Scientist: The target is a ribosome-associated protein from Micrococcaceae: MLVGDNRGMSTKSETLAIRDDMIRLGQALKLANVVEDGVEAREAIQAGDIQVNGETETRRGRQLHAGDVITIPELNLDLRIETA

The starting antibody Fv, numbered sequentially along each chain, is: VH: QVQLQQSDAELVKPGASVKISCKASGYKFKIIYIHWVKQKPEQGLEWIGYIRLSTGTPKYNEKFKGKATLTADKSSSTAYMQLNSLTSEDSAVYFCKMQTTKYWGQGTTLTVSS VL: DIVMTQSQKFMSTSLGNRVSVTCKASQNINNKLAWFQQKPGQSPKTLIYSASNRHSGVPDRFTGSGSGTDFTLTINNVQSEDLAEYFCQQHYEDPLTFGGGTKLEIK

Folding the sequences together gives this model.
Amino acid sequence: MLVGDNRGMSTKSETLAIRDDMIRLGQALKLANVVEDGVEAREAIQAGDIQVNGETETRRGRQLHAGDVITIPELNLDLRIETA
Amino acid sequence: QVQLQQSDAELVKPGASVKISCKASGYKFKIIYIHWVKQKPEQGLEWIGYIRLSTGTPKYNEKFKGKATLTADKSSSTAYMQLNSLTSEDSAVYFCKMQTTKYWGQGTTLTVSS
Amino acid sequence: DIVMTQSQKFMSTSLGNRVSVTCKASQNINNKLAWFQQKPGQSPKTLIYSASNRHSGVPDRFTGSGSGTDFTLTINNVQSEDLAEYFCQQHYEDPLTFGGGTKLEIK
């Protein structure tokens, strides 16, 4: 799960492995254990707390593919989507 | 309401150890990183390290390895910092804070005095 | 380690004015810069993270700008409650490091 993070503690980069070629943003947050459930995912996304590829994303149905990066600024965390 | 509640001020003798607690509540994300920061008057702020509450996995500023030990109790959402072999240089206010840049605890004053 | 420099330790202003607190990083830190406010006897309070993102509950008169190595916290329409020390912190790489602080006095 963790990718070797040689950039230090201020920015955490993790890999989120998915089995399919696509995952929706809300599901990705649940899979990564960022949120407990779909309600928390929707609330976080709609509040503008989540970025995709550097841009704020407010649609929980946003499709993500390998190479896409979720950023959660409050956590100083990047999640890179990769296929398993 | 996000809250970080730290344990009370400590007065201890040189050579002793102390364990400071930081209880987190009210945060919207399941992932919680608790950072620890030392503040001495006129010497500014120093980052000690962090711990991820869910895994108990710590990371340290090299300067504080051996001085500080970070642990966590996931069931109570509480992080702990133990400071060992205390000297007067360890007298400071110690803050926990949630995430790299977010919420700060109220601080715990440590006084090391003979 | 990344050195964060706040070149002015002390600044004075009057109510209603605009002030700018500057912070310089010893290397490129992208936008990974936070600003904190600390009033006497209190814990720090987060104002800005990622250079320009205002923390919830922080008044609009606080704005952050800059990227790379040069960053600015601007306080518009300074109020009496803004009497505090302001410091920056990089969150780009370990160890996290802080600026030395800028104390704002209101005449």

All structures and outcomes here are computed, with no experimental confirmation.

Heavy Tyr33 rests against target Lys12, and heavy Thr100 against target Asn76. Can you tell me whether p.Tyr33Trp with p.Thr100Leu improves affinity?

Colleague: Yes, predicted affinity improves, and this variant becomes the template. Trp33 keeps Lys12, while Leu100 keeps Asn76 and adds contact with target Glu74, including a backbone hydrogen bond. Larger side chains may fill the interface better, though either swap could be responsible.

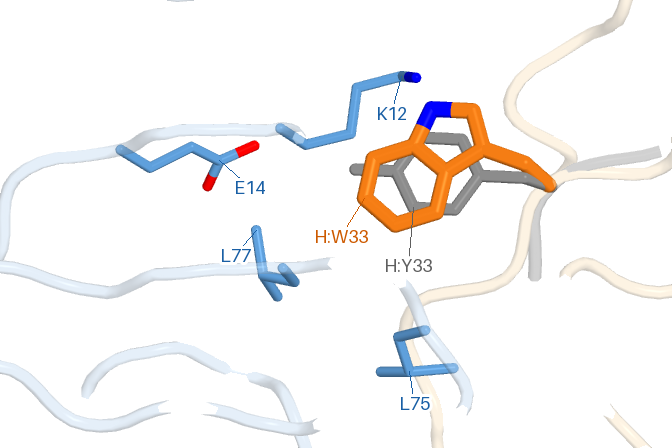
Heavy p.Tyr33Trp near target Lys12 and Leu77, with the old side chain gray, the new orange and the target blue. In every panel, a dashed line is a polar contact in that particular model; some don't hold up in repeat predictions, and the text doesn't count them.

Scientist: Heavy Arg52 forms a salt bridge with target Glu14. Does p.Arg52Gln disrupt association?

Colleague: Yes, severely in the model, which finds no reliable binding arrangement. Neutral glutamine presumably cannot replace the charge pairing.

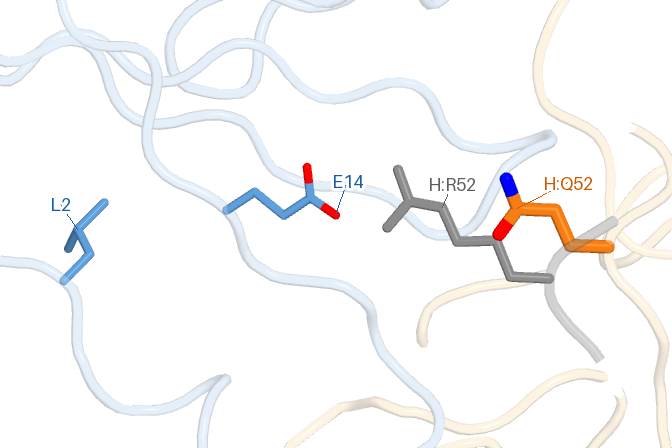
Heavy p.Arg52Gln with target Leu2 and Glu14.

Scientist: Light Tyr49, in the framework, lies against target Pro73 and Glu74. Which way does p.Tyr49Asn shift affinity?

Colleague: Downward, by prediction. Asn49 keeps only Pro73, and the heavy Arg52 salt bridge disappears too. Asparagine seems too small to cover what the ring does.

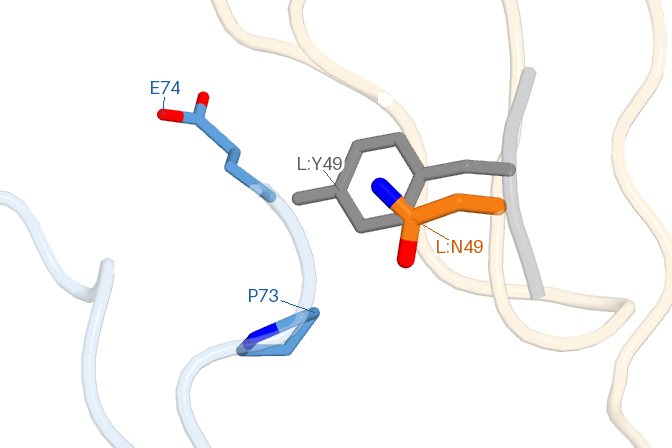
Light p.Tyr49Asn with target Pro73 and Glu74.

Scientist: Heavy Tyr50 leans on target Lys12. Does p.Tyr50Arg improve affinity?

Colleague: No, predicted affinity drops sharply, and the complex cannot be placed with confidence. An aromatic ring suits lysine's long chain, whereas another positive charge may repel it.

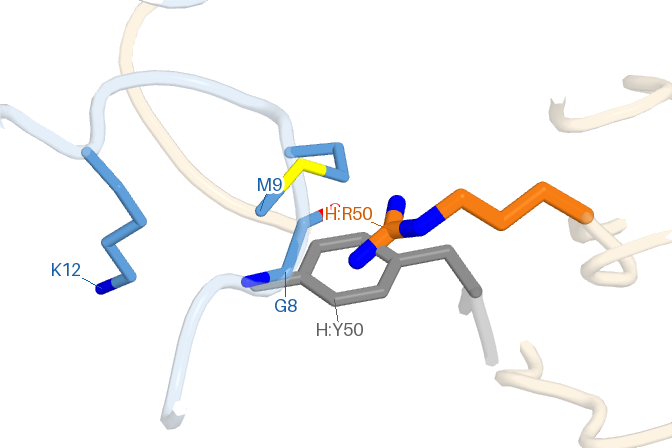
Heavy p.Tyr50Arg with target Met9 and Lys12.

Scientist: Heavy Phe29, in CDR-H1, nestles against target Val34, Ile72 and Leu75. Does p.Phe29Ile disrupt association?

Colleague: Yes, modelled association weakens. Ile29 keeps Val34 and gains Ala44 but loses Ile72 and Leu75. The antibody shifts, and heavy Lys28 loses its salt bridges. The branched side chain probably fits this hydrophobic patch less well than a flat ring.

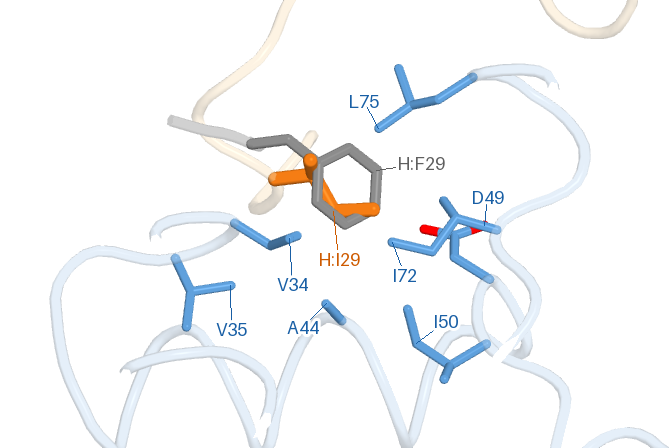
Heavy p.Phe29Ile with target Val34, Ala44, Ile72 and Leu75.

Scientist: Those Lys28 bridges go to target Asp49 and Glu74. Which way does heavy p.Lys28Leu move affinity?

Colleague: Predicted affinity falls, and the docking becomes uncertain. Leucine likely leaves these acidic residues without their positive partner.

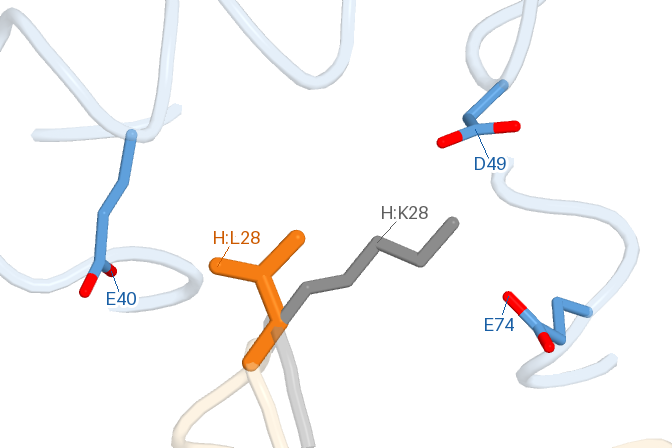
Heavy p.Lys28Leu with target Asp49 and Glu74.

Scientist: Light His91, in CDR-L3, hydrogen-bonds to target Ser10 and Asn76. Does p.His91Tyr improve affinity?

Colleague: Yes, computed affinity rises, and the swap joins the template. Tyr91 gives up those bonds and lies against Asn76, while light Lys32 gains hydrogen bonds to target Thr11 and Asn76. The larger ring may help seat this region.

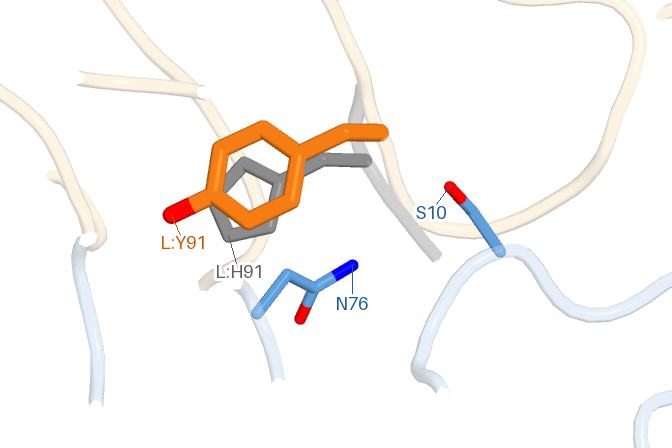
Light p.His91Tyr with target Ser10 and Asn76.

Scientist: Heavy Ile31 contacts target Asn33 and Val34, and light Asp94 hydrogen-bonds to target Gly8 and Ser10. Does heavy p.Ile31Gly with light p.Asp94Phe disrupt association?

Colleague: Yes, the predicted loss is large, with no dependable arrangement left. Glycine removes a hydrophobic side chain and loosens the loop, while phenylalanine puts bulk in a polar spot. Either could be the cause.

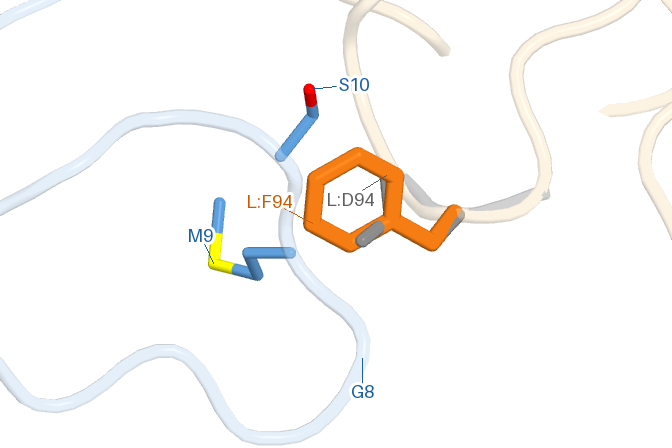
Light p.Asp94Phe, overlaid on the template's pose, with target Gly8, Met9 and Ser10.

Scientist: Heavy Phe29 still sits on target Val34, Ile72 and Leu75. Which way does p.Phe29Tyr shift affinity?

Colleague: Downward in the model. Tyr29 keeps those contacts and adds Glu74, though light Asp94 fits less closely against target Ser10. A hydroxyl may be costly to bury in so hydrophobic a patch.

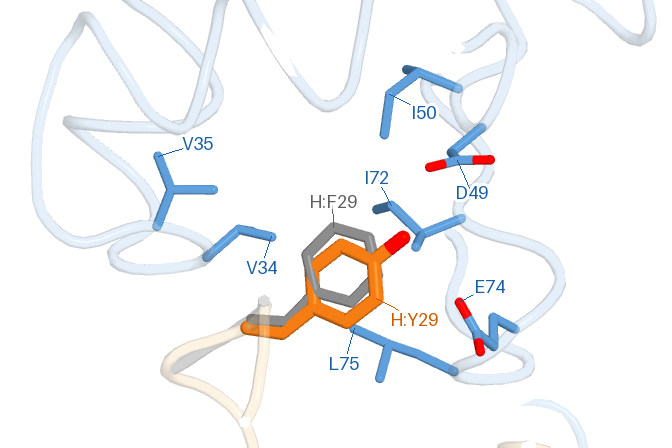
Heavy p.Phe29Tyr with target Val34, Ile72, Glu74 and Leu75.

Scientist: Back at heavy Tyr50, against target Lys12, does p.Tyr50Ile improve affinity?

Colleague: No, predicted affinity drops steeply. Ile50 meets target Met9 instead, and light-chain hydrogen bonds to target Ser10 and Thr11 are lost. With both arginine and isoleucine faring badly, tyrosine's shape probably matters.

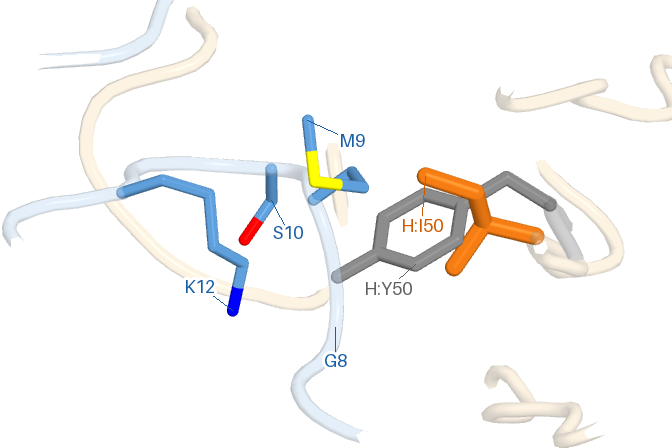
Heavy p.Tyr50Ile with target Met9 and Lys12.

Scientist: Light Glu93 only grazes target Gly8, Met9 and Ser10. Does p.Glu93Ile disrupt association?

Colleague: No, predicted association is promoted, and the template takes Ile93. It brushes the same residues just as lightly, so the contacts don't explain the gain.

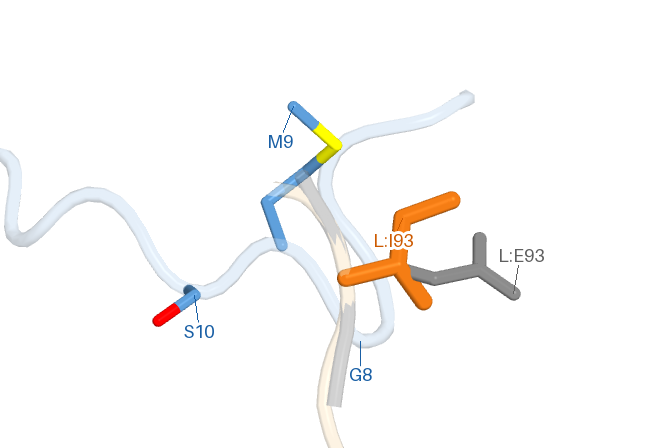
Light p.Glu93Ile with target Gly8, Met9 and Ser10.

Scientist: On this template, heavy Phe29 again touches target Val34, Ile72 and Leu75. Where does p.Phe29Tyr take affinity now?

Colleague: Down again, by prediction, even though Tyr29 keeps those contacts and now hydrogen-bonds to Glu74. That bond apparently doesn't repay the cost of a polar group here.

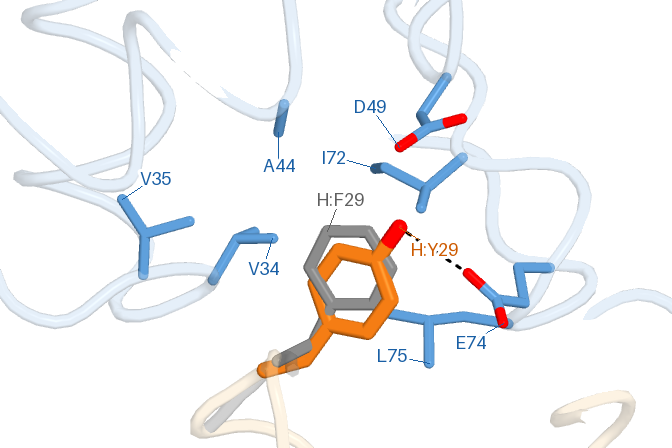
Heavy p.Phe29Tyr with target Val34, Ile72, Glu74 and Leu75.

Scientist: Heavy Phe29 covers that same patch, and heavy Trp33 now touches target Lys12 and Leu77. Does combining p.Phe29Tyr with p.Trp33Tyr improve affinity?

Colleague: No, computed affinity falls a long way. Tyr29 keeps the hydrophobic contacts, but Tyr33 reaches only Lys12. The loss exceeds that from p.Phe29Tyr alone, suggesting that tryptophan's broader ring contributes.

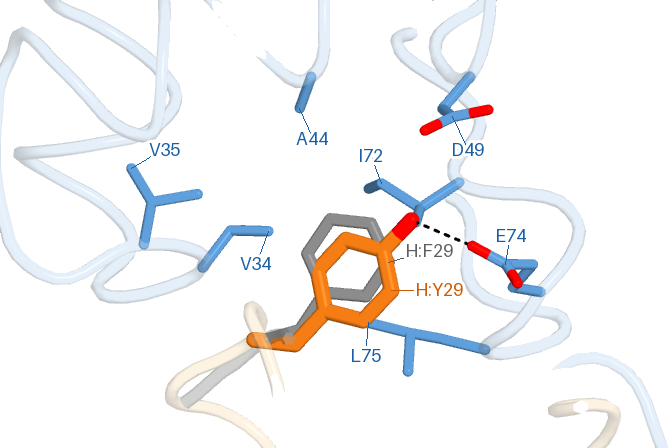
Heavy p.Phe29Tyr with target Val34, Ile72 and Leu75.

Scientist: Heavy Ile31 touches target Asn33 and Val34, and heavy Leu100 lies against target Glu74 with a backbone hydrogen bond. Does p.Ile31Met with p.Leu100Val disrupt association?

Colleague: No, modelled association is about the same, and the template stays. Met31 trades Asn33 for Leu77, and Val100 trades Glu74 for Asn76. Both positions may tolerate other hydrophobic residues, or the effects may cancel.

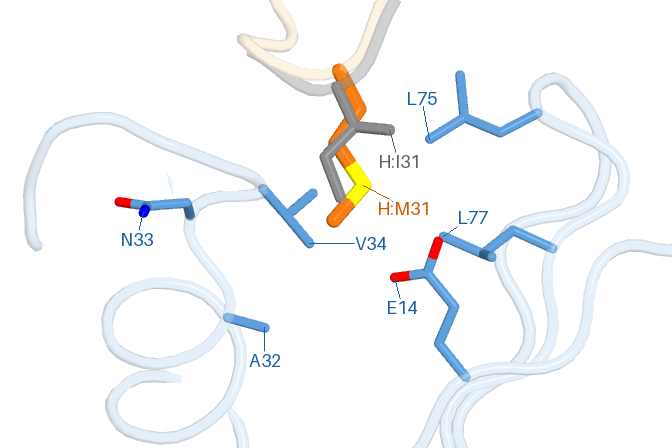
Heavy p.Ile31Met with target Asn33, Val34 and Leu77.

Scientist: Light Tyr91 rests on target Asn76. Which way does the reversion p.Tyr91His shift affinity?

Colleague: Downward, the model says. His91 makes only glancing contact, and light Lys32 loses its hydrogen bond to Asn76. That supports the idea that the larger ring steadies this region.

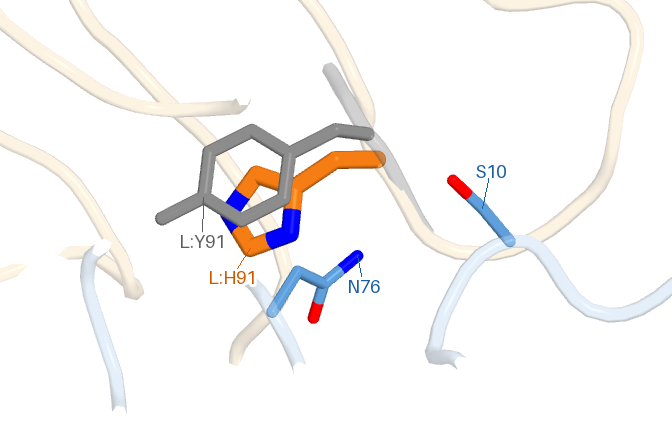
Light p.Tyr91His with target Ser10 and Asn76.

Scientist: Light Asn53, in CDR-L2, has no consistent target contact, and light Leu96 just skims target Ser10. Does p.Asn53Arg with p.Leu96Trp improve affinity?

Colleague: Yes, predicted affinity improves, and both enter the template. Arg53 forms a salt bridge with target Asp49 and a hydrogen bond to the Gly48 backbone, while Trp96 hydrogen-bonds to Ser10. Longer reach plausibly helps at both sites, but their shares can't be separated.

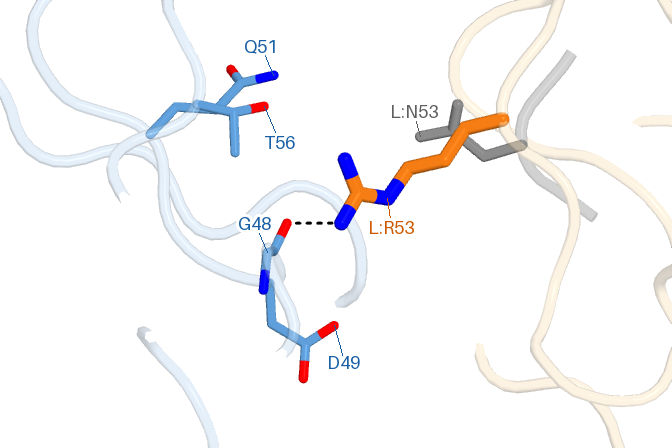
Light p.Asn53Arg with target Gly48 and Asp49.

Scientist: Which variant is best overall?

Colleague: That one, with a confidently modelled interface and predicted binding far better than at the start. It carries heavy p.Tyr33Trp and p.Thr100Leu, plus light p.Asn53Arg, p.His91Tyr, p.Glu93Ile and p.Leu96Trp: VH: QVQLQQSDAELVKPGASVKISCKASGYKFKIIWIHWVKQKPEQGLEWIGYIRLSTGTPKYNEKFKGKATLTADKSSSTAYMQLNSLTSEDSAVYFCKMQLTKYWGQGTTLTVSS VL: DIVMTQSQKFMSTSLGNRVSVTCKASQNINNKLAWFQQKPGQSPKTLIYSASRRHSGVPDRFTGSGSGTDFTLTINNVQSEDLAEYFCQQYYIDPWTFGGGTKLEIK

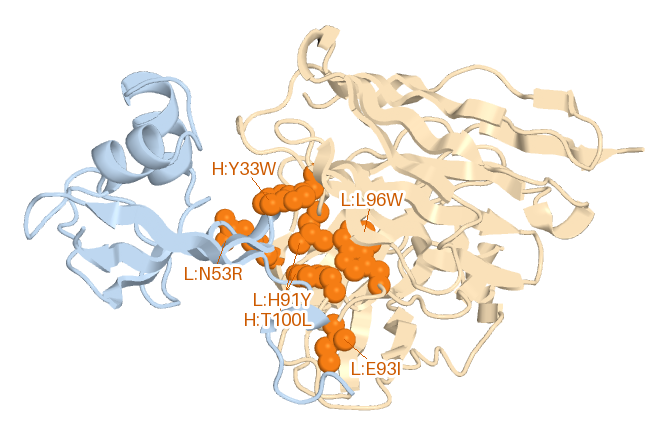
The final complex, with the target pale blue, the binder pale orange and side chains that differ from the start as orange spheres.

Scientist: What does this target want from a binder?

Colleague: The predictions favor positive partners for its acidic residues: heavy Lys28 for target Asp49 and Glu74, heavy Arg52 for target Glu14, and possibly light Arg53 for Asp49. They favor phenylalanine at heavy 29 for the hydrophobic patch of target Val34, Ile72 and Leu75, with hydrophobic side chains also at heavy 31 and 100.

Broad rings carry much of the rest: heavy Trp33 and Tyr50 at target Lys12, light Tyr49 at target Pro73 and Glu74, and light Tyr91 at target Asn76. Near target Ser10, the best variant uses light Asp94 and Trp96 for hydrogen bonds, neither tested alone, and isoleucine beats glutamate at light 93.

The predictions argue against neutralizing heavy Lys28 or Arg52, shrinking those rings, putting arginine at heavy 50, or adding a hydroxyl at heavy 29, even one that makes a hydrogen bond.